Side-chain substitutions in a minibinder against a Robiginitomaculum carrier domain

The target is a carrier domain-containing protein from Robiginitomaculum sp., possibly just one domain of it.

Target sequence: MNENAQKTDPLLADPVYQEIVMQIRPHAAKDVTITPQSVILSDLGMDSLAIMDFIFDLEDALDISIPMERIAEVQTLADLVTAVRKLQQEA

The site combines a hydrophobic surface, including the target's I40, L41, L49, I51, M52, I55, F56, M68, I71 and V74, with the acidic D47, D53, D57 and D60. The binder has 63 residues and meets this site with two helices.

Starting binder: PPPKNLRELFIPASRKIIRFILNGDDDEDADDDERRRIAKLADRARPYLRRFLREHPGELLAQ

The two are predicted to dock like this:
Amino acid sequence: MNENAQKTDPLLADPVYQEIVMQIRPHAAKDVTITPQSVILSDLGMDSLAIMDFIFDLEDALDISIPMERIAEVQTLADLVTAVRKLQQEA
Amino acid sequence: PPPKNLRELFIPASRKIIRFILNGDDDEDADDDERRRIAKLADRARPYLRRFLREHPGELLAQ
């Protein structure tokens, strides 16, 4: 088989990504597929209050504080993993 | 038009929460579940909103 027979994003096994999915699932629409490429603003059926609530849940679960300027750079769940990793490294 | 990033979403959401805090429980016809969501979120958001307002006051107070 060729090298790209499995286009699985390695983030699927990443513990930060897995925690993000766990925390976002109660806020996301029941039937939506969640992937690292999901755009938080548009792909998950979440309103602004649900997204804000998810961010607070994630901060509590990971014991971090995510600054607004870091949130402003985030579009996908993969982007959020990157931001969280940087914050955990700095903590 | 849809927001382009989470900051563009969070600013209007933060204004909605601030408006709820300032106006209190004035909307008798509001959905009880939505009011509870906003009230609960307002409690969680208060430290965040105080920090944001100190650093970016024009963005939360502008319409």

All structures and outcomes here are computed, and none is measured. Each trial is built on and compared with the template, the best design so far.

Trial 1 is P3A+I17A+F52E. Binder P3, in a loop, grazes target L41; I17, in the first helix, grazes target M52; and F52, in the second, rests on target M68. Relative to the template, the variant is predicted to reduce binding. No reliable pose emerges. A charge beside the greasy methionine may be costly, though the substitutions cannot be separated.

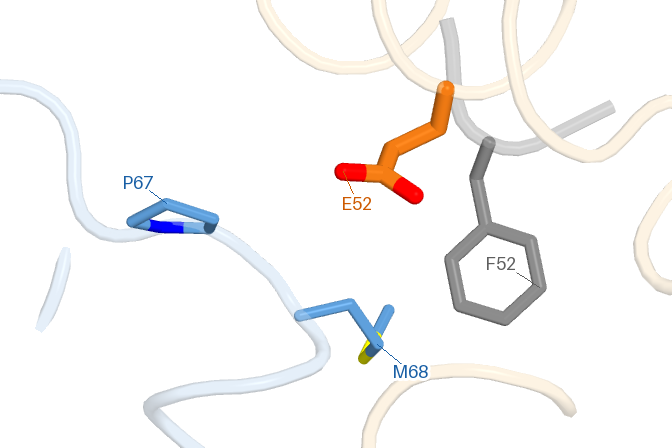
F52E near target P67 and M68, with the old side chain gray, the new one orange and target residues blue. These views use one predicted model apiece and draw its polar contacts as dashes; the text counts only contacts that most of the models share.

Trial 2 is L6F+R44D. In the first helix, L6 sits against target I40, L41, I71 and V74. In the second, R44 forms salt bridges with target D53, D57 and D60, and both packs on target F56 and hydrogen-bonds to its backbone. The predicted affinity declines, and the binder's placement is uncertain. Aspartate would be repelled by the acids that arginine pairs with, and phenylalanine may crowd its pocket.

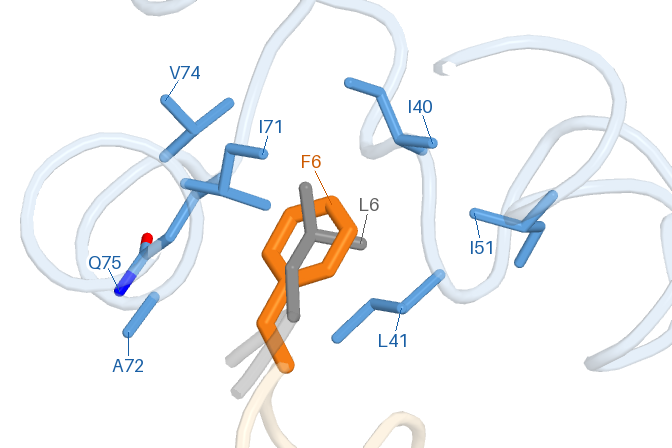
L6F among target I40, L41, I71 and V74.

Trial 3 is I17T+L41F. I17 only brushes target M52, whereas binder L41, in the second helix, lies on target L49, M52, D53 and F56. The computed call on binding is unfavorable, with no dependable docking. An aromatic ring may not fit the leucine's space, and threonine makes position 17 more polar.

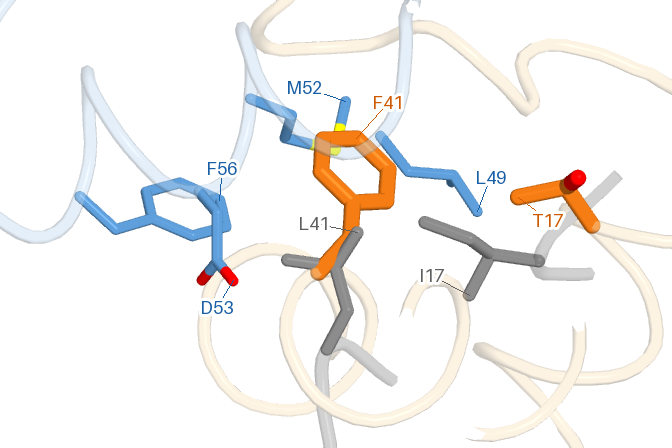
L41F and I17T overlaid on the template's pose, with target L49, M52, D53 and F56.

Trial 4 is L6R+Y48L. L6 occupies the pocket around target I40 and I71, and Y48, in the second helix, covers target F56 and M68. The model returns a loss in affinity and cannot place the binder with confidence. Burying arginine among hydrophobic residues is the likelier problem, so this says little about Y48L.

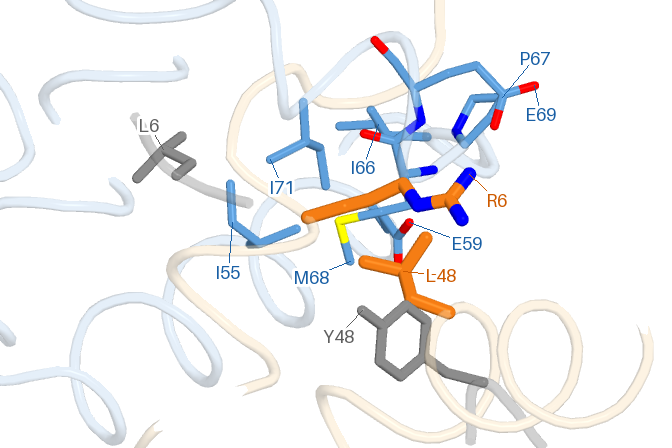
L6R and Y48L overlaid on the template's pose, with target I55, E59, M68 and I71.

Trial 5 is L6R+I38L, pairing the same pocket substitution with one at a second-helix residue that skims target L49. The binder is expected to end up binding worse, again without a settled pose. Since I38L is conservative, suspicion falls on the arginine shared with trial 4.

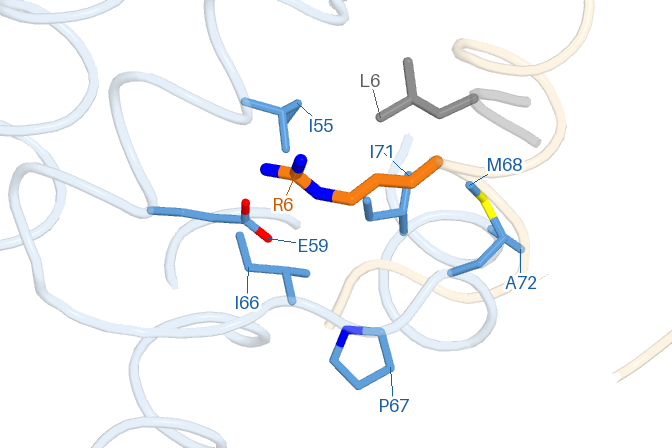
L6R overlaid on the template's pose, with target I55, E59, M68 and I71.

Trial 6 is P3L+K16R. P3 has marginal contact with target L41, and K16, in the first helix, has no lasting partner. What the pair does in the model is reduce binding. The complex is poorly defined, which these peripheral contacts do not explain.

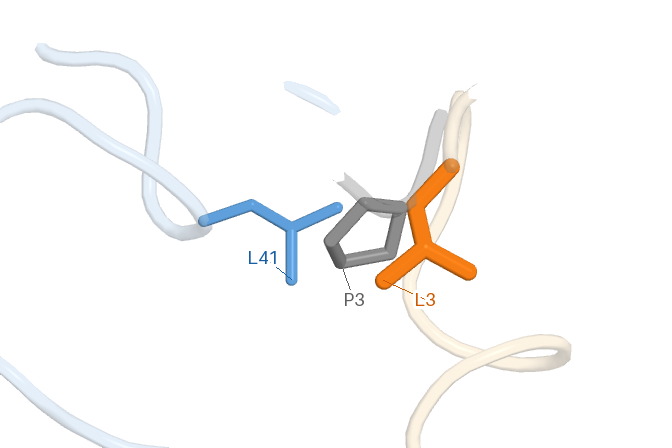
P3L beside target L41.

Trial 7 is F10I+R37Y. F10, in the first helix, spans target I51, M52, I55, M68 and I71. R37, in the second, pairs with target D47 and leans on target L49. The predicted effect is weaker binding, and no trustworthy arrangement appears. Tyrosine cannot form the salt bridge, and isoleucine probably lacks the ring's reach.

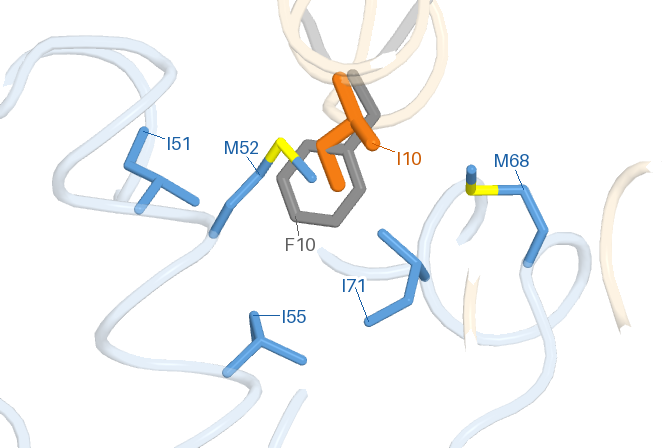
F10I facing target I51, M52, I55, M68 and I71.

Trial 8 is A13P+R37S. A13, in the first helix, lightly meets target S48 and M52, while R37 supplies the bridge to target D47. The modelled affinity drops, with the docking unresolved. Proline may kink the helix, and serine has neither arginine's charge nor its length.

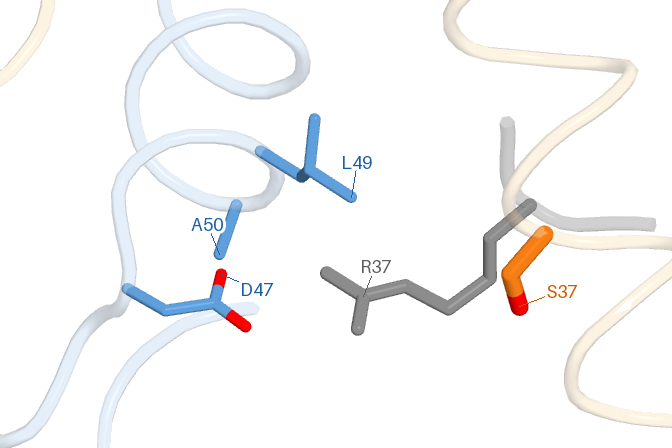
R37S overlaid on the template's pose, with target D47, L49 and A50.

Trial 9 is K16L+L41K+R51Q. K16 has no regular contact, binder L41 nestles between target L49, M52, D53 and F56, and R51, in the second helix, is just within reach of target S65 and I66. The prediction for binding is unfavorable and offers no firm pose. Lysine at 41 plausibly brings charge into a mostly nonpolar spot, despite the nearby target D53.

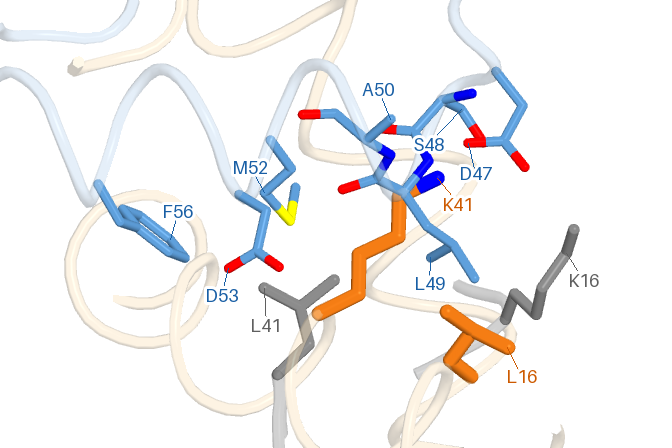
L41K and K16L overlaid on the template's pose, with target S48, L49, M52, D53 and F56.

Trial 10 is A13K+R37H+Y48R. A13 is close to target S48 and M52, R37 bridges to target D47, and Y48 lies over target F56 and M68. The result is a computed loss in affinity, and the binder finds no clear position. Each change is suspect: lysine needs room, histidine is mostly uncharged, and arginine would face hydrophobic partners.

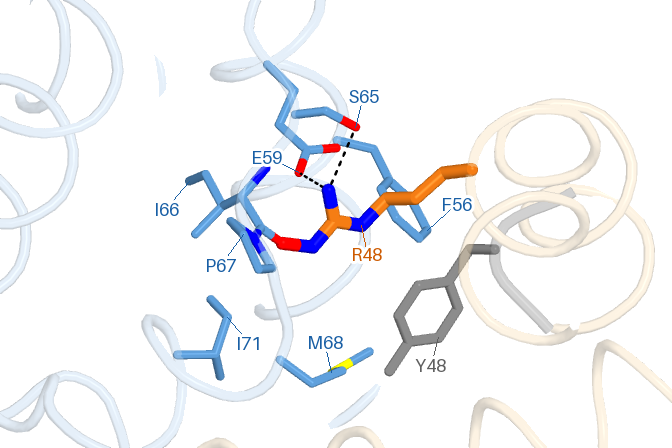
Y48R near target F56, E59, I66 and M68.

Trial 11 is K4F+F10I. K4, in the opening loop, brushes target L41 and Q75, and F10 covers the patch around target M52 and I55. The binder is predicted to bind less well, with its pose in doubt. F10I recurs from trial 7, suggesting that a short, β-branched side chain suits this patch poorly, though it is not tested alone.

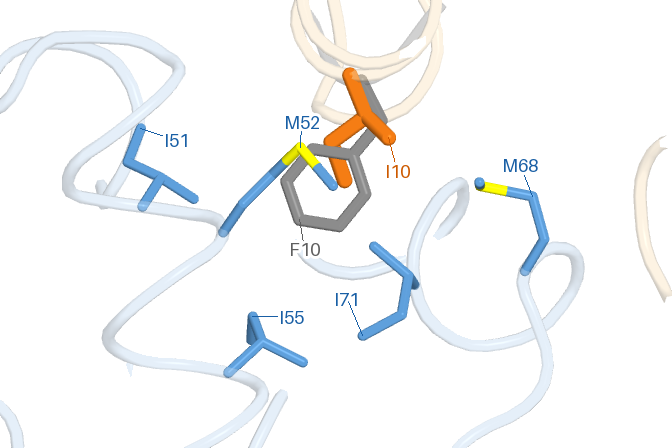
F10I with target I51, M52, I55, M68 and I71.

Trial 12 is L6I+K16L. L6 contacts target I40, L41, I71 and V74, and K16 has no consistent target neighbor. These substitutions lower the expected binding and leave no convincing complex. Isoleucine is as hydrophobic as leucine, so pocket shape may matter, but K16L could also contribute.

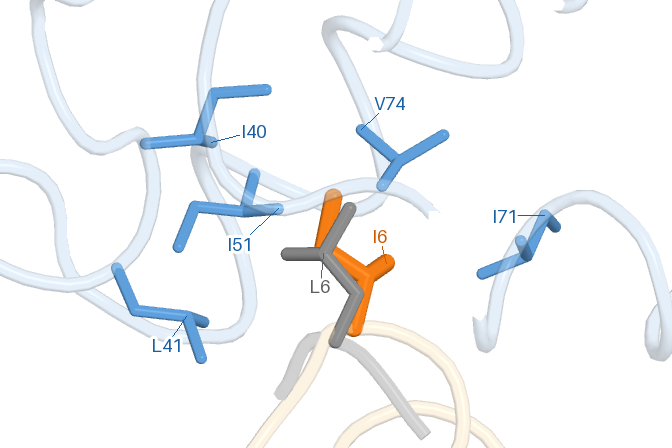
L6I among target I40, L41, I51, I71 and V74.

Trial 13 is L41I+R44F+A45G. All three second-helix residues touch target F56; binder L41 also reaches target L49, M52 and D53, and R44 engages the acidic cluster. The variant is modelled as weakening binding, and its orientation is undetermined. Phenylalanine forfeits the salt bridges, glycine tends to loosen helices, and isoleucine alters the packing shape.

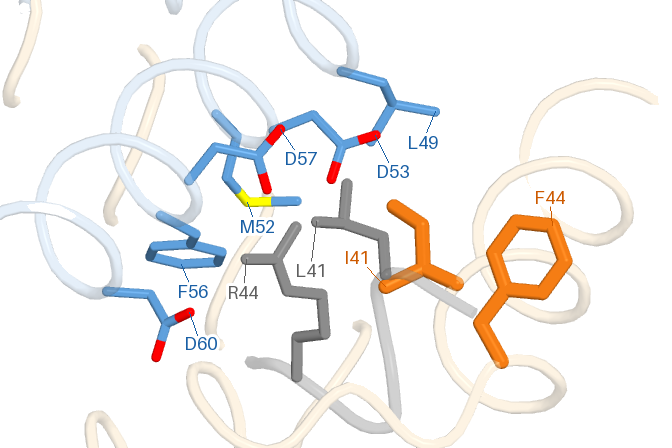
L41I and R44F with target L49, M52, D53, F56, D57 and D60.

Trial 14 is D43P+E55D, both in the second helix. D43 makes no persistent contact, and E55 sits near the like-charged target E69. The predicted affinity improves, and the variant becomes the template. P43 stays out of contact and D55 is still near E69, but binder H56 gains a hydrogen bond to that glutamate. The bond may help, as may shedding an acid opposite an acidic target; neither substitution can be credited alone.

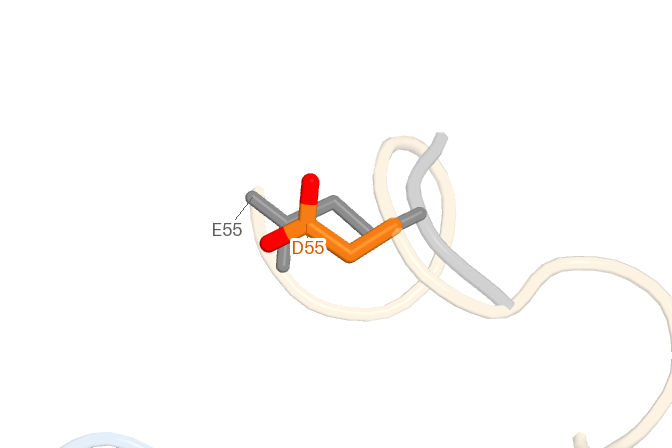
E55D, with no target residue near enough to be drawn.

Trial 15 is P12E+A42V+F52L. P12, in the first helix, and A42, in the second, have no stable target contacts, while F52 rests on target M68. The computed call on binding is favorable, and all three are carried forward. L52 keeps the M68 contact, E12 and V42 gain none, and binder L6 and F10 lose touch with target I51. The contacts do not explain the gain, although replacing proline may steady the first helix.

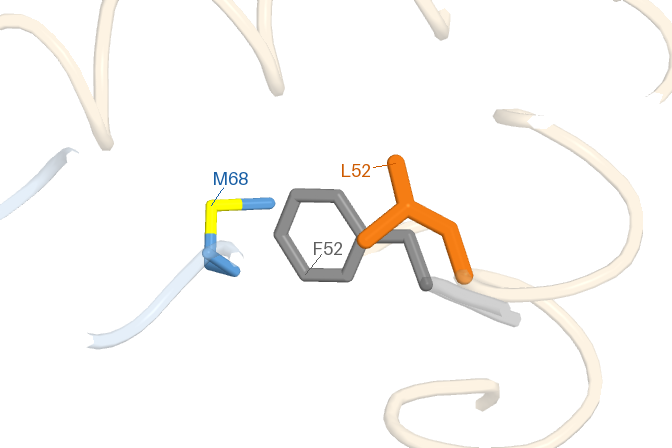
F52L against target M68.

Trial 16 is R7F+Y48L. R7, in the first helix, lies against target M68 and A72, and Y48 against target F56 and M68. The model gives a large gain in affinity, and this becomes the template. F7 and L48 keep the same partners, so the likely benefit is a better chemical match, with wholly nonpolar side chains now flanking M68. Their shares are unknown, but Y48L evidently works in this setting, which supports suspecting L6R in trial 4.

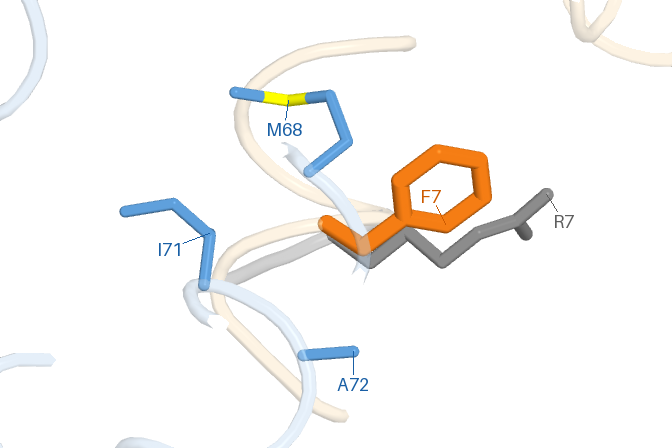
R7F beside target M68, I71 and A72.

Trial 17 is F10M+I17V. F10 now contacts target M52, I55 and M68, and I17 packs against target M52. The binder is predicted to bind about as well as before, so the template stays. M10 retains the same partners, V17 only grazes M52, and binder E34 picks up target L49. Long, flexible methionine seems able to stand in for the ring.

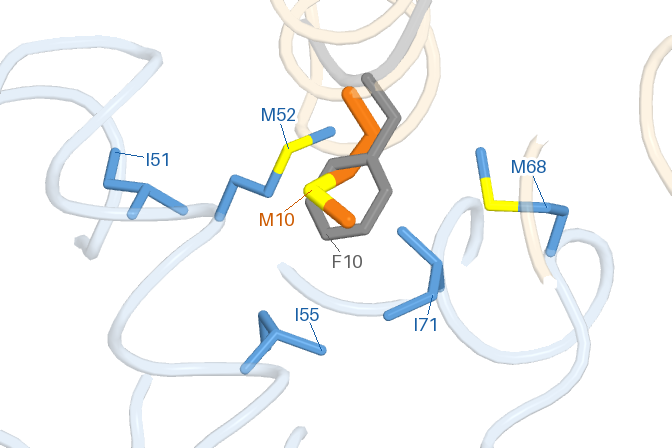
F10M facing target I51, M52, I55, M68 and I71.

Trial 18 is L6M+R44Y. L6 fills the pocket of target I40, L41, I71 and V74, and R44 bridges to target D53, D57 and D60 while resting on F56. The pair reduces predicted binding and is not kept. Y44 holds only the F56 contact, and M6 trades target V74 for I51. Binder K16 and E34 gain target L49, but binder F7, L41 and L48 lose target A72, M52 and F56, respectively. The missing salt bridges are a likely cause, consistent with trials 2 and 13.

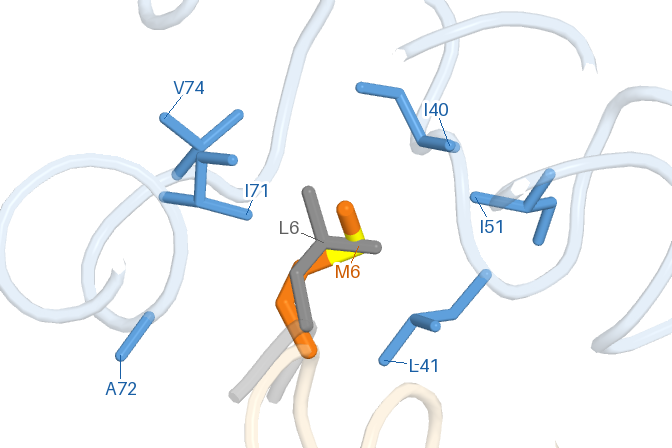
L6M among target I40, L41, I51, I71 and V74.

Trial 19 is F10L+L41V. F10 lies on target M52, I55 and M68, and binder L41 on target L49, M52, D53 and F56. Relative to the template, the computed binding weakens, and the variant is dropped. L10 no longer reaches I55, V41 gives up L49 and D53, and binder L6 loses target L41. Binder K16 gains a hydrogen bond to target S48, but the smaller side chains probably leave the interface underfilled.

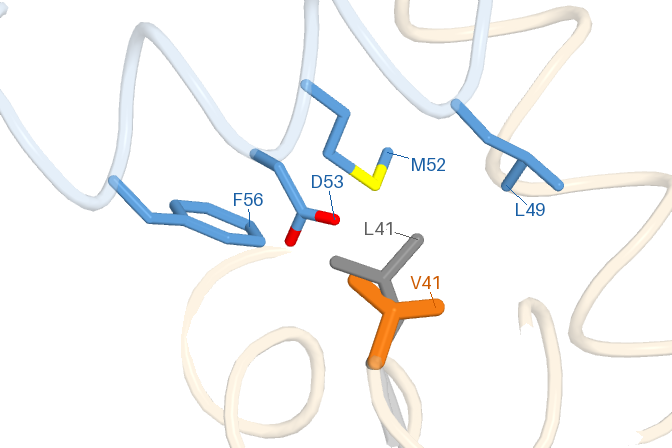
L41V with target L49, M52, D53 and F56.

The best design overall comes from trial 16 and carries R7F+P12E+A42V+D43P+Y48L+F52L+E55D. Its modelled interface is confident, and it is predicted to bind far better than the start.

Final binder: PPPKNLFELFIEASRKIIRFILNGDDDEDADDDERRRIAKLVPRARPLLRRLLRDHPGELLAQ

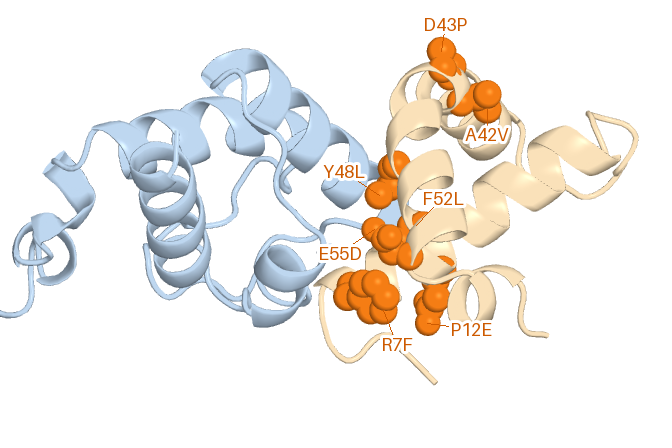
The final complex, with the target pale blue, the binder pale orange and side chains that differ from the start as orange spheres.

For this target, the predictions favor a broad hydrophobic face edged with arginines. On the binder's first helix, that means leucine at 6 for the target's I40, L41, I71 and V74 pocket, leucine at 9 against target L41, S48 and I51, and a long nonpolar residue at 10, phenylalanine or apparently methionine, reaching target I55. Small A13 and hydrophobic I17 cover target M52. Phenylalanine at 7 and leucine at 48, on either side of target M68, together bring the largest predicted gain.

On the second helix, the models favor leucine at 41 between target L49, M52 and F56, supported by binder I38 and A45. They also favor arginine at 37 for target D47 and at 44 for target D53, D57 and D60. The changes to avoid are removing either arginine, putting charge against the hydrophobic surface, and reshaping the leucines at 6 and 41 or shortening residue 10. Every trial combines substitutions, so these preferences for single positions remain inferences.